# Reshaping a minibinder against a GIY-YIG domain protein

The starting design is a 71-residue minibinder that lays a four-stranded sheet against its target, a GIY-YIG domain-containing protein from Aeromicrobium. All structures and binding changes described here are predictions of a computational model, not experimental observations.

Target sequence: MLIGAYGTHWDRDVYEWNRVARRQLLGERYGEVVDFSAARGIYVLHRGPEIYYVGLTIEYGRMSGRLSDHAKPTSRHSGNWDAFSWFSFDGPGEHVDPPGFTEVDDDWDHYDLTIAGAAKGLEAILIEILAPSGNRRVEKHGDAERWDQVHTFDWSNKADRRPRG

Starting design: SIVGTQVATVRSEYHLIKIQVEEDEDGNLTITLYIRQLNEDGTYTYKKQLLPPPDNPDPEEITEEEFLKVQ

Modelled complex:
């Protein structure tokens, strides 16, 4: 199992998917904030309790870009999901001081998948998604790193304080 | 042609999922998720989704018979 970080059942409506600056997949854990937008890995589109769609992103678009493809009005998937989960092969990279964000570590080598390794990895992912909302996170997943969604009231409406143009 | 196959099964309150991983003669893996979902009215919906890199096709509804044949 080579998952370095993951998030489950993040709300779709936090983001403006047609704008790169407004679709940063910010996760929070123990006071740390990381941007998982460039993650490579598995994503799952939820429609209520239903697993609507399972996808893989490795190169083109990465996690945030691939999710935005499914959010486009021209996608036949666009009306069919309200939440998503993501499972990144990459963990957090080198720390970045505010006002920027730490991003994912892009140096992870894609491991060679065997039939058994792929089946086991997907089994673990699906078990994680389908686990009842448990009461104790400490003992559910061992050393797995689950990140909480940053609901960016400021992020989606933030005055642009960064010089860009 | 397929030279290897593995199936793993995941069960929860609302889902029974079979993960089929197949390997061809060139070493390429094809992953298919077969999903049985419990609906609100107590009936089941069955679907499958191929998961080949880099593009993932749309999910396809299947019959109970097709689902049960996966071993």
């Amino acid at each position: 199992m080579l998952i370095g970080a993951y998030g489950t059942h993040w709300d779709r409506d936090v983001y403006e998917w047609n704008r790169v600056a407004r679709r940063q997949l910010l996760g929070e854990r123990y006071g740390e904030v990381v941007d998982f937008s460039a993650a490579r890995g598995i994503y799952v589109l939820h429609r209520g309790p239903e697993i609507y769609y399972v996808g893989l992103t490795i190169e083109y678009g990465r996690m945030s870009g691939r999710l935005s493809d499914h959010a486009k009005p021209t996608s036949r998937h666009s009306g069919n999901w309200d939440a998503f989960s993501w499972f990144s092969f990459d963990g957090p990279g080198e720390h970045v001081d505010p006002p920027g964000f730490t991003e994912v570590d892009d140096d992870w080598d894609h491991y060679d998948l065997t039939i058994a390794g792929a089946a086991k990895g997907l089994e673990a992912i699906l078990i994680e998604i389908l686990a009842p909302s448990g009461n104790r996170r400490v003992e559910k997943h061992g050393d797995a790193e689950r990140w909480d969604q940053v609901h960016t009231f400021d992020w989606s409406n933030k005055a642009d304080r960064r010089p860009r143009g | 042609s397929i030279v290897g196959t593995q199936v793993a099964t995941v069960r929860s309150e609302y889902h029974l999922i079979k993960i089929q991983v197949e390997e061809d003669e060139d070493g390429n893996l094809t992953i298919t998720l077969y999903i049985r979902q419990l609906n609100e009215d107590g009936t089941y919906t069955y679907k499958k989704q191929l998961l080949p890199p880099p593009d993932n096709p749309d999910p396809e509804e299947i019959t109970e018979e097709e689902f049960l044949k996966v071993q």

The binder's first two strands cover a target helix running from Ile115 to Leu130. Its fourth strand hydrogen-bonds to the backbone of a target strand at Ile51 and Val54, and the following loop reaches target Tyr53, Arg76 and His77. Each step mutates the parent sequence, meaning the best design so far, and is compared with it. Mutations always refer to the binder.

## The loop and the sheet behind it

In step 1, p.Gly4Lys/p.Asn56Leu ranks worse. Binder Gly4 only grazes target Ile115, but Asn56 rests on target Tyr53 and Gly55 and hydrogen-bonds to the backbone of target Leu56. A leucine side chain cannot form hydrogen bonds, which may matter, although the variant has no reliable pose to check.

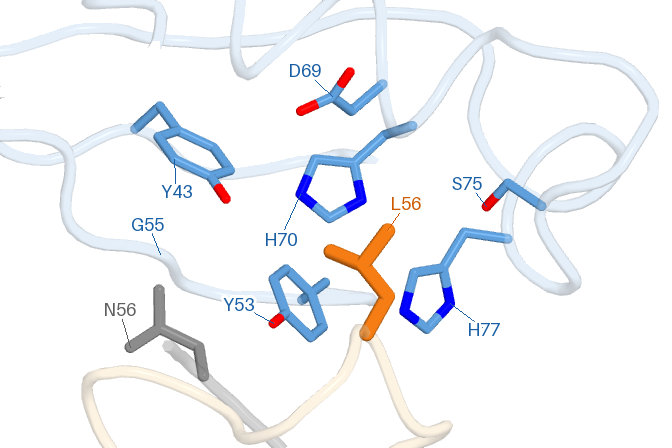
The p.Asn56Leu variant laid onto the parent's pose near target Tyr53 and Gly55, with the old side chain gray, the new one orange and target residues blue. In every panel, a dashed line is a polar contact in that particular model; the description keeps to bonds found in a majority of the models.

Step 2, p.Ala8Ile/p.Gln49Phe, is predicted to be tolerated, without a gain. Binder Ile8 adds target Ala119 to its contact with Glu123. Binder Phe49 spreads over target Tyr52, Tyr53 and Val54 but gives up the hydrogen bond to the Val54 backbone. Extra packing may simply offset that loss, and the parent stays.

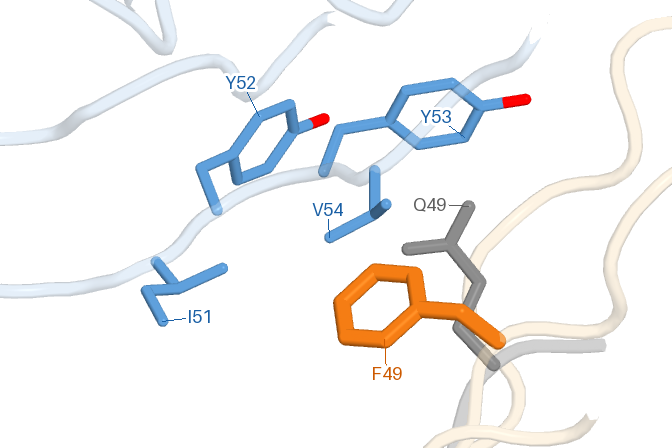
The p.Gln49Phe mutation beside target Tyr52, Tyr53 and Val54.

With p.Leu51Phe/p.Asp58Ala/p.Pro59Lys in step 3, the modelled interface deteriorates sharply. Alanine removes binder Asp58's salt bridge to target Arg76 and its hydrogen bond to His77. The other mutations replace side chains lying on target Val54, Gly55 and Tyr53. No convincing pose emerges, and the three effects cannot be separated.

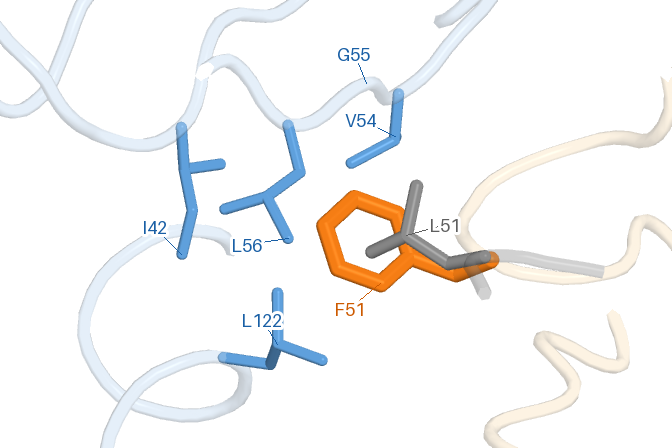
The p.Leu51Phe mutation near target Val54, Gly55 and Leu122.

In step 4, p.His15Lys/p.Asp58Asn comes out behind in the prediction, again with an uncertain placement. Asparagine keeps aspartate's shape but lacks the charge that pairs with target Arg76. Lysine, meanwhile, puts a charge where binder His15 meets hydrophobic target Leu130. Either could be costly.

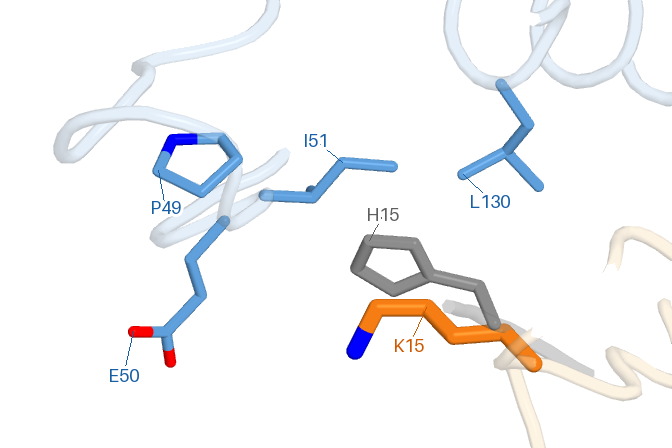
The p.His15Lys mutation near target Glu50, Ile51 and Leu130.

## The helix face and the strand edge

Step 5, p.Ile19Phe/p.Gln49Ser, ranks far worse and yields no dependable pose. Binder Ile19 sits against target Leu122, Glu123 and Leu126, where a ring may be too bulky. Serine may be too short to reach the target Val54 backbone as binder Gln49 does.

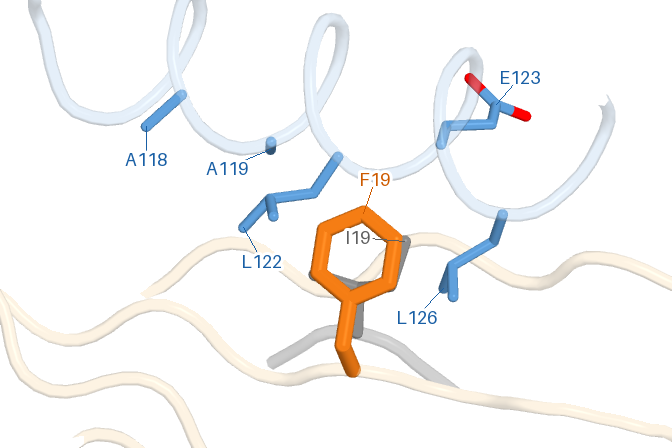
The p.Ile19Phe mutation facing target Leu122, Glu123 and Leu126.

The modelled interface improves in step 6 with p.Gln6Leu/p.Gln49Asn, which becomes the parent sequence. Binder Asn49 keeps the hydrogen bond to target Val54 with a shorter side chain. Binder Leu6 suits the nonpolar start of the helix chemically, yet here only brushes target Ala116 and Ala119. Binder Lys47 gains a bond to the target Tyr52 backbone while losing its salt bridge to Glu50. These mixed changes do not clearly explain the gain.

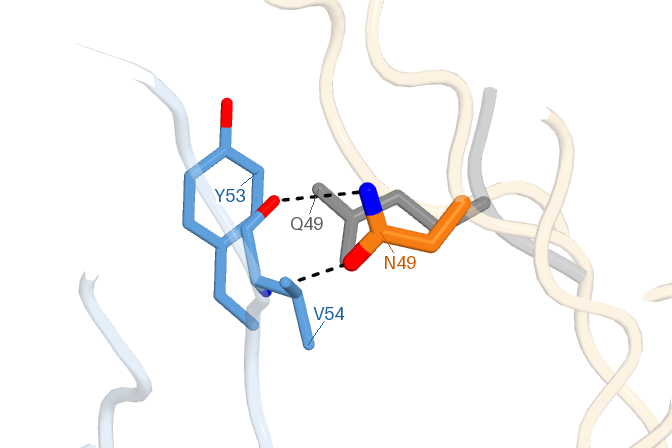
The p.Gln49Asn mutation beside target Tyr53 and Val54.

Step 7, p.Gln37Leu/p.Pro52Gly, is predicted to be advantageous and is carried forward. Binder Leu37 settles against target Glu50, which glutamine hardly reached, and the salt bridge from binder Lys47 returns. Leucine may help hold the glutamate in place. Binder position 52 has no lasting target contact before or after, so any effect of glycine is probably on loop shape.

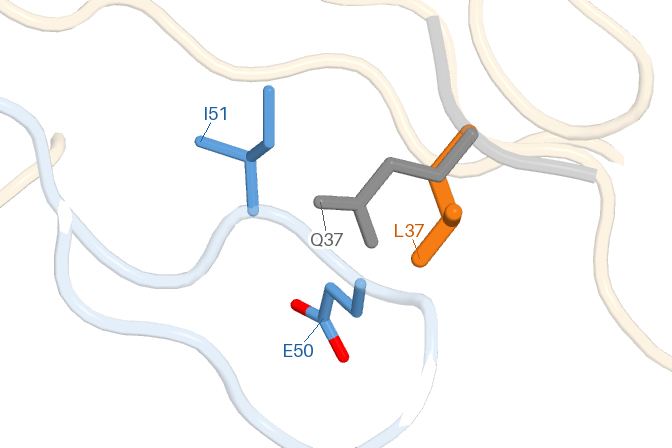
The p.Gln37Leu mutation beside target Glu50 and Ile51.

In step 8, p.Leu33Tyr/p.Leu37Lys falls far behind in the prediction. Binder Leu33 rests on target Val54, and tyrosine would force a large ring and a hydroxyl into that nonpolar site. Lysine could in principle pair with target Glu50, but there is no trustworthy pose to show whether it does.

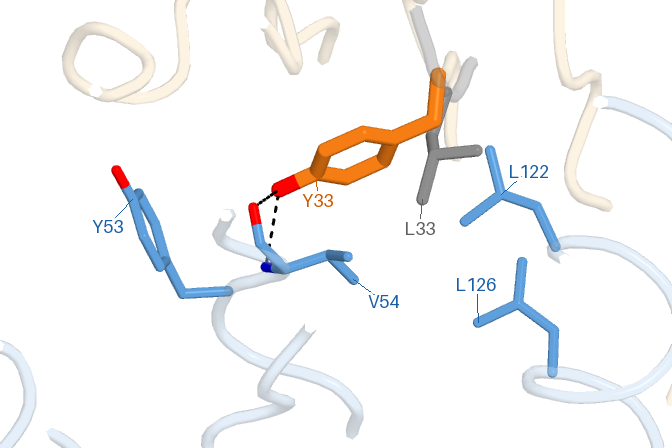
The p.Leu33Tyr mutation among target Val54, Leu122 and Leu126.

Step 9 makes p.Leu6Tyr/p.Tyr14Gln, and the variant ranks much worse. In the current parent, binder Leu6 lies on target Ile115 and Ala116, and Tyr14 on target Pro49. Aromatic rings stack well on proline, so losing Tyr14 is a plausible cost, but the pose is unresolved and Tyr6 could also contribute.

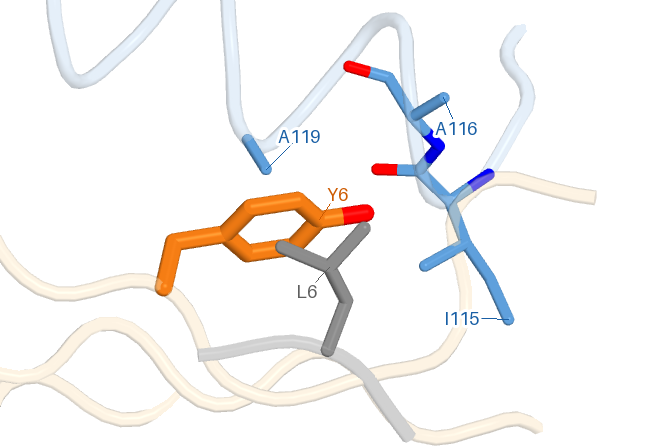
The p.Leu6Tyr variant laid onto the parent's pose near target Ile115, Ala116 and Ala119.

## Around target Tyr53 and Val54

For step 10, p.Leu51Ile/p.Asn56Gln comes out ahead in the prediction and becomes the parent. Binder Ile51 keeps target Val54 and adds Leu122, linking the target's strand and helix. Binder Asn56 by now only skims target Tyr53 and Arg66. The longer Gln56 lies against Tyr53 and hydrogen-bonds to it and to the target Val54 backbone. Both mutations plausibly contribute.

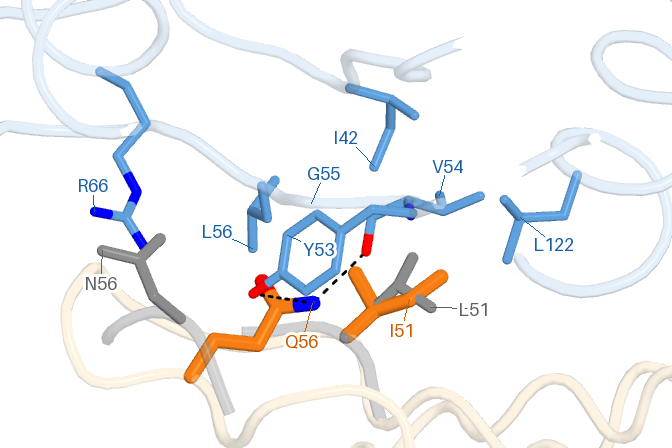
The p.Leu51Ile/p.Asn56Gln mutations near target Tyr53, Val54 and Leu122.

Step 11, p.Leu33Trp/p.Asn49Met, is predicted to be severely damaging. Binder Trp33 reaches target Ile51 and Leu126 as well as Val54, while Met49 trades its hydrogen bond for wider packing. However, binder Val10, Ile19 and Glu23 all lose contacts with the helix. The added bulk may be levering the sheet away.

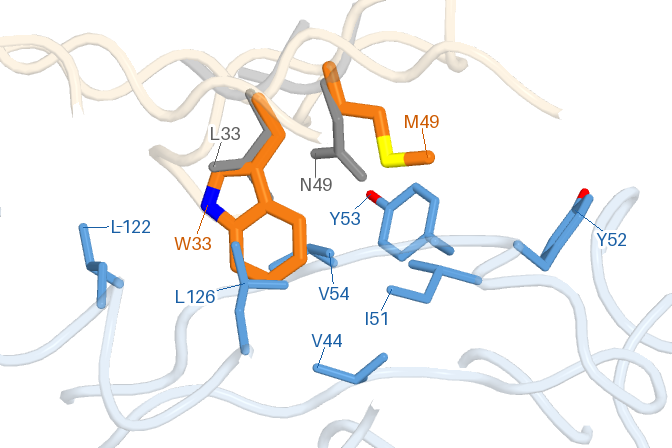
The p.Leu33Trp/p.Asn49Met mutations around target Tyr53, Val54 and Leu126.

In step 12, p.Leu33Phe/p.Pro59Leu also ranks far worse. Binder Phe33 adds target Leu122 and Leu126, and Leu59 adds target Tyr52 and His77. Yet binder Gln56 loses its packing on Tyr53 and its bond to Val54, suggesting a displaced loop. Every aromatic tried at binder position 33 accompanies a large decline, though always with another mutation.

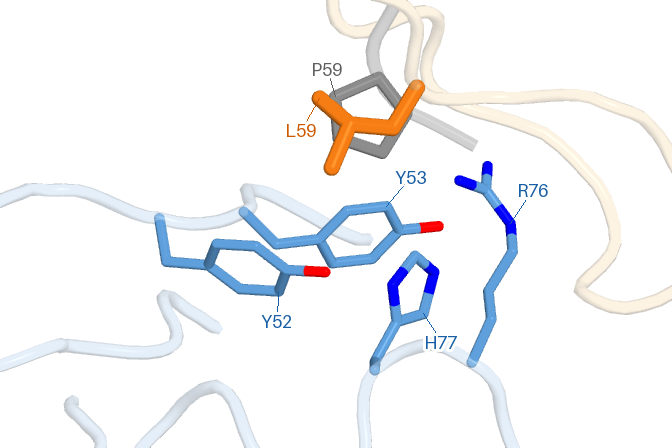
The p.Pro59Leu mutation near target Tyr52, Tyr53 and His77.

The modelled interface holds level in step 13 with p.Leu37Arg/p.Pro54Glu, so the parent is kept. Binder Arg37 forms a salt bridge with target Glu50, showing that a positive charge can fit here. Binder Glu54 finds no stable partner where proline touched target Tyr60, and binder Gln56 loses its bond to Val54. The gains and losses may cancel.

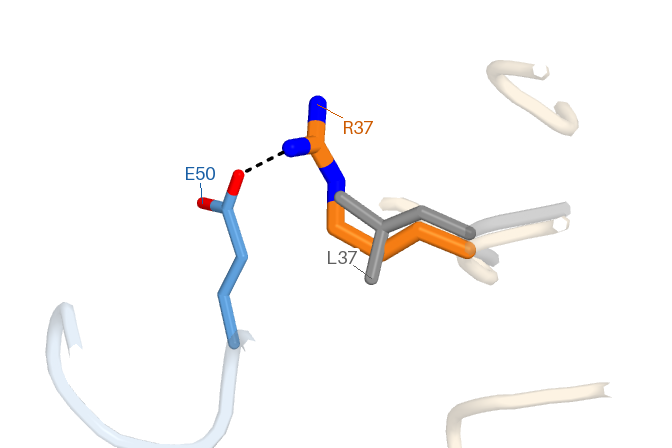
The p.Leu37Arg mutation beside target Glu50.

## The start of the helix and the ends of the strand

Step 14, p.Val21Met/p.Asn49Ser, comes out far behind in the prediction. Binder Val21 nestles among target Ile115, Ala118 and Ala119, whereas methionine touches only Ala116, and binder Leu6 loses its hold on the helix. Binder Ser49 no longer engages target Val54. Both parts of the interface seem to suffer.

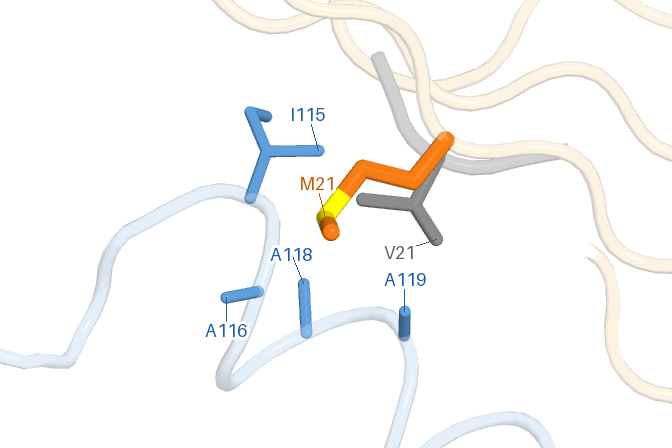
The p.Val21Met mutation near target Ile115, Ala116, Ala118 and Ala119.

With p.Leu6Met/p.Val21Tyr in step 15, the modelled interface deteriorates greatly. Binder Tyr21 hydrogen-bonds to the target Ala119 backbone, but Met6 drifts out of contact, and binder Leu29 and Ile31 lose target Leu113 and Leu122. Together with step 14, this suggests that the helix leaves little room at binder position 21.

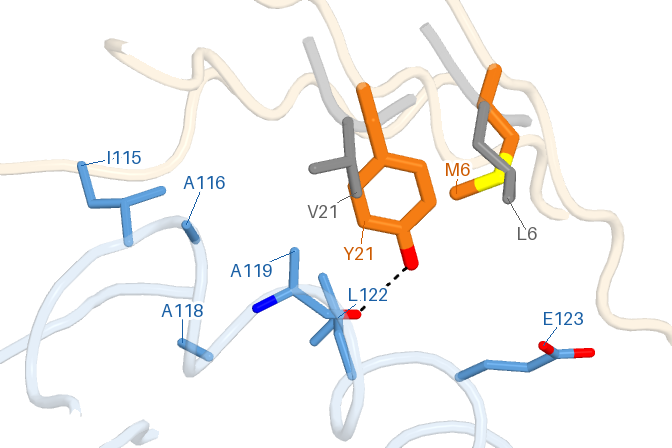
The p.Leu6Met/p.Val21Tyr mutations along the target helix at Ile115, Ala119 and Leu122.

In step 16, p.Lys47Asn/p.Leu50Val/p.Pro59Glu is predicted to be very damaging. Binder Asn47 retains neither lysine's salt bridge to target Glu50 nor its bonds to the Ile51 and Tyr52 backbone. Binder Glu59 gives up proline's seat on target Tyr53. Binder position 50 had little contact to lose, so the other mutations are the likelier causes.

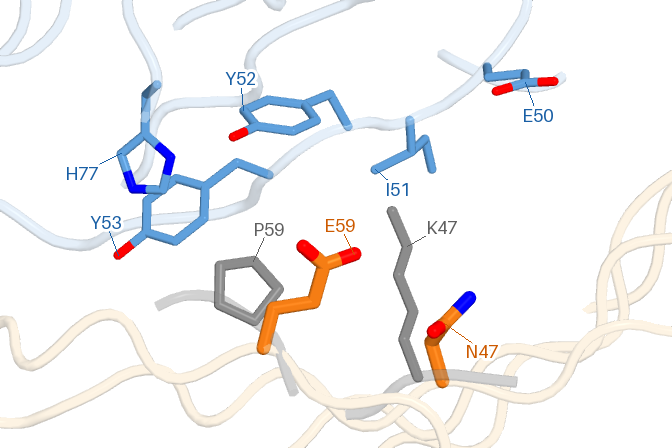
The p.Lys47Asn/p.Pro59Glu mutations near target Glu50, Ile51 and Tyr53.

Step 17, p.Leu6Phe/p.Thr9Asn, ranks about the same and is not adopted. Binder Phe6 keeps target Ile115 and Ala116 and adds Ala119, while binder position 9 stays at the fringe of target Glu123. A ring can evidently fit at position 6, so size alone is unlikely to explain step 9.

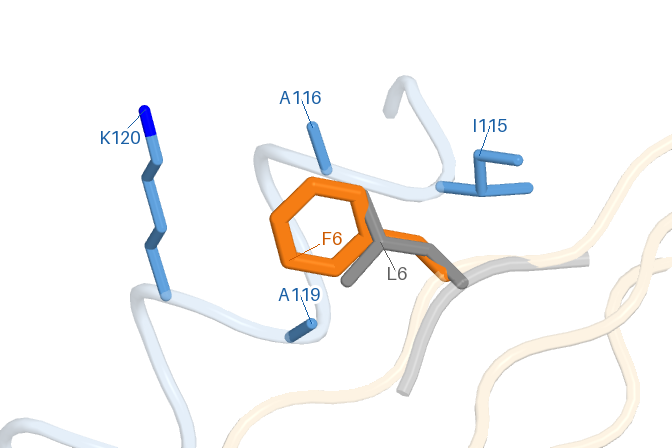
The p.Leu6Phe mutation over target Ile115, Ala116 and Ala119.

In step 18, p.Ile31Val/p.Lys47Pro ranks far worse, with no reliable placement. Valine shortens the binder side chain that meets target Leu122. Proline removes the charge facing target Glu50 and, lacking a backbone NH, probably disrupts the binder's fourth strand.

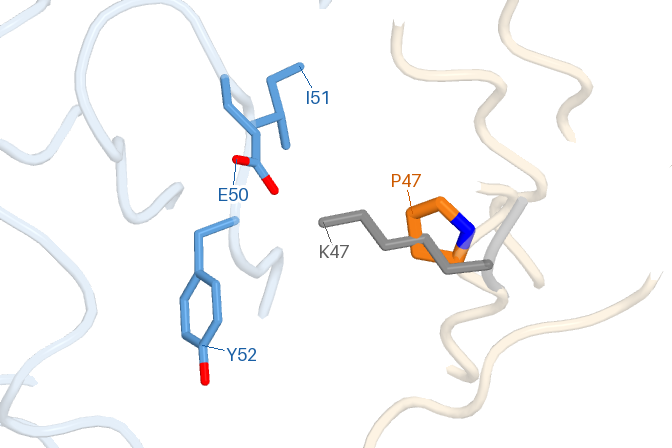
The p.Lys47Pro variant laid onto the parent's pose near target Glu50, Ile51 and Tyr52.

Step 19, p.Ala8Glu/p.Leu50Thr/p.Pro54Glu, comes out ahead in the prediction and is retained. Binder Glu54 lies along target Thr57, Ile58 and Tyr60 and hydrogen-bonds to the backbone from Ile58 to Tyr60, while its own backbone bonds to target Arg66. Binder Glu8 rests on target Ala119, despite the like charge of nearby Glu123, and Thr50 remains peripheral. The new bonds are a plausible source of the gain, but the same glutamate made none in step 13, so its value appears to depend on context.

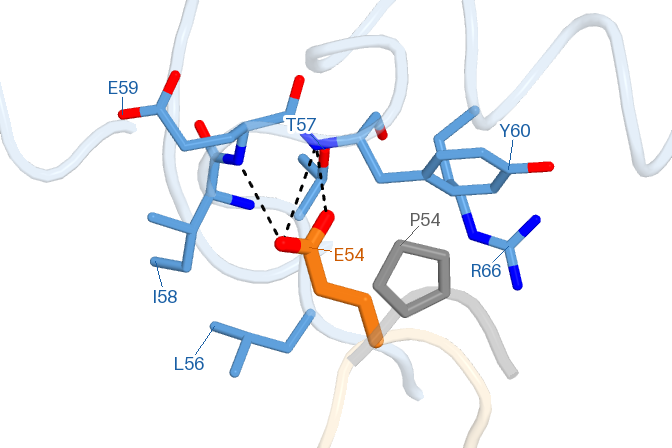
The p.Pro54Glu mutation beside target Thr57, Ile58, Glu59, Tyr60 and Arg66.

## The whole interface

The best design combines the mutations of steps 6, 7, 10 and 19. It ranks far better than the start, and its interface is predicted with confidence.

Final design: SIVGTLVETVRSEYHLIKIQVEEDEDGNLTITLYIRLLNEDGTYTYKKNTIGPEDQPDPEEITEEEFLKVQ

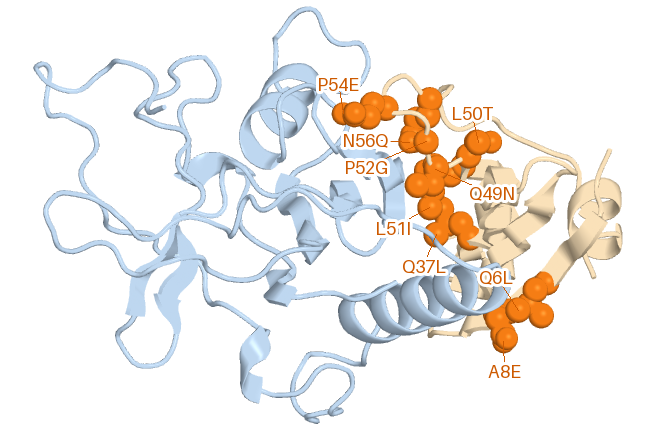
The final complex, with the target pale blue, the binder pale orange and side chains that differ from the start as orange spheres.

Against the target helix, the predictions favor aliphatic side chains of modest size: binder Val10, Ile17, Ile19, Val21 and Ile31, with leucine or phenylalanine at the more accommodating position 6. Binder Leu33 and Ile51 cover target Val54.

Along the target strand and its neighboring loops, they favor polar groups with the right reach. Binder Lys47 pairs with target Glu50, with Leu37 or Arg37 alongside. Binder Asn49 and Gln56 bond to the target Val54 backbone, and Asp58 meets target Arg76 and His77. Binder Pro59 sits on target Tyr53, and Glu54 can, in the right setting, bind the backbone of target Ile58 to Tyr60.

The predictions disfavor aromatics at binder positions 19, 33 and 51, larger residues at 21, serine at 49, and replacing Lys47, Asp58 or Pro59. Because mutations were always made together, these are patterns rather than isolated effects. Above all, they argue against bulk that wins local contacts while loosening the rest of the interface.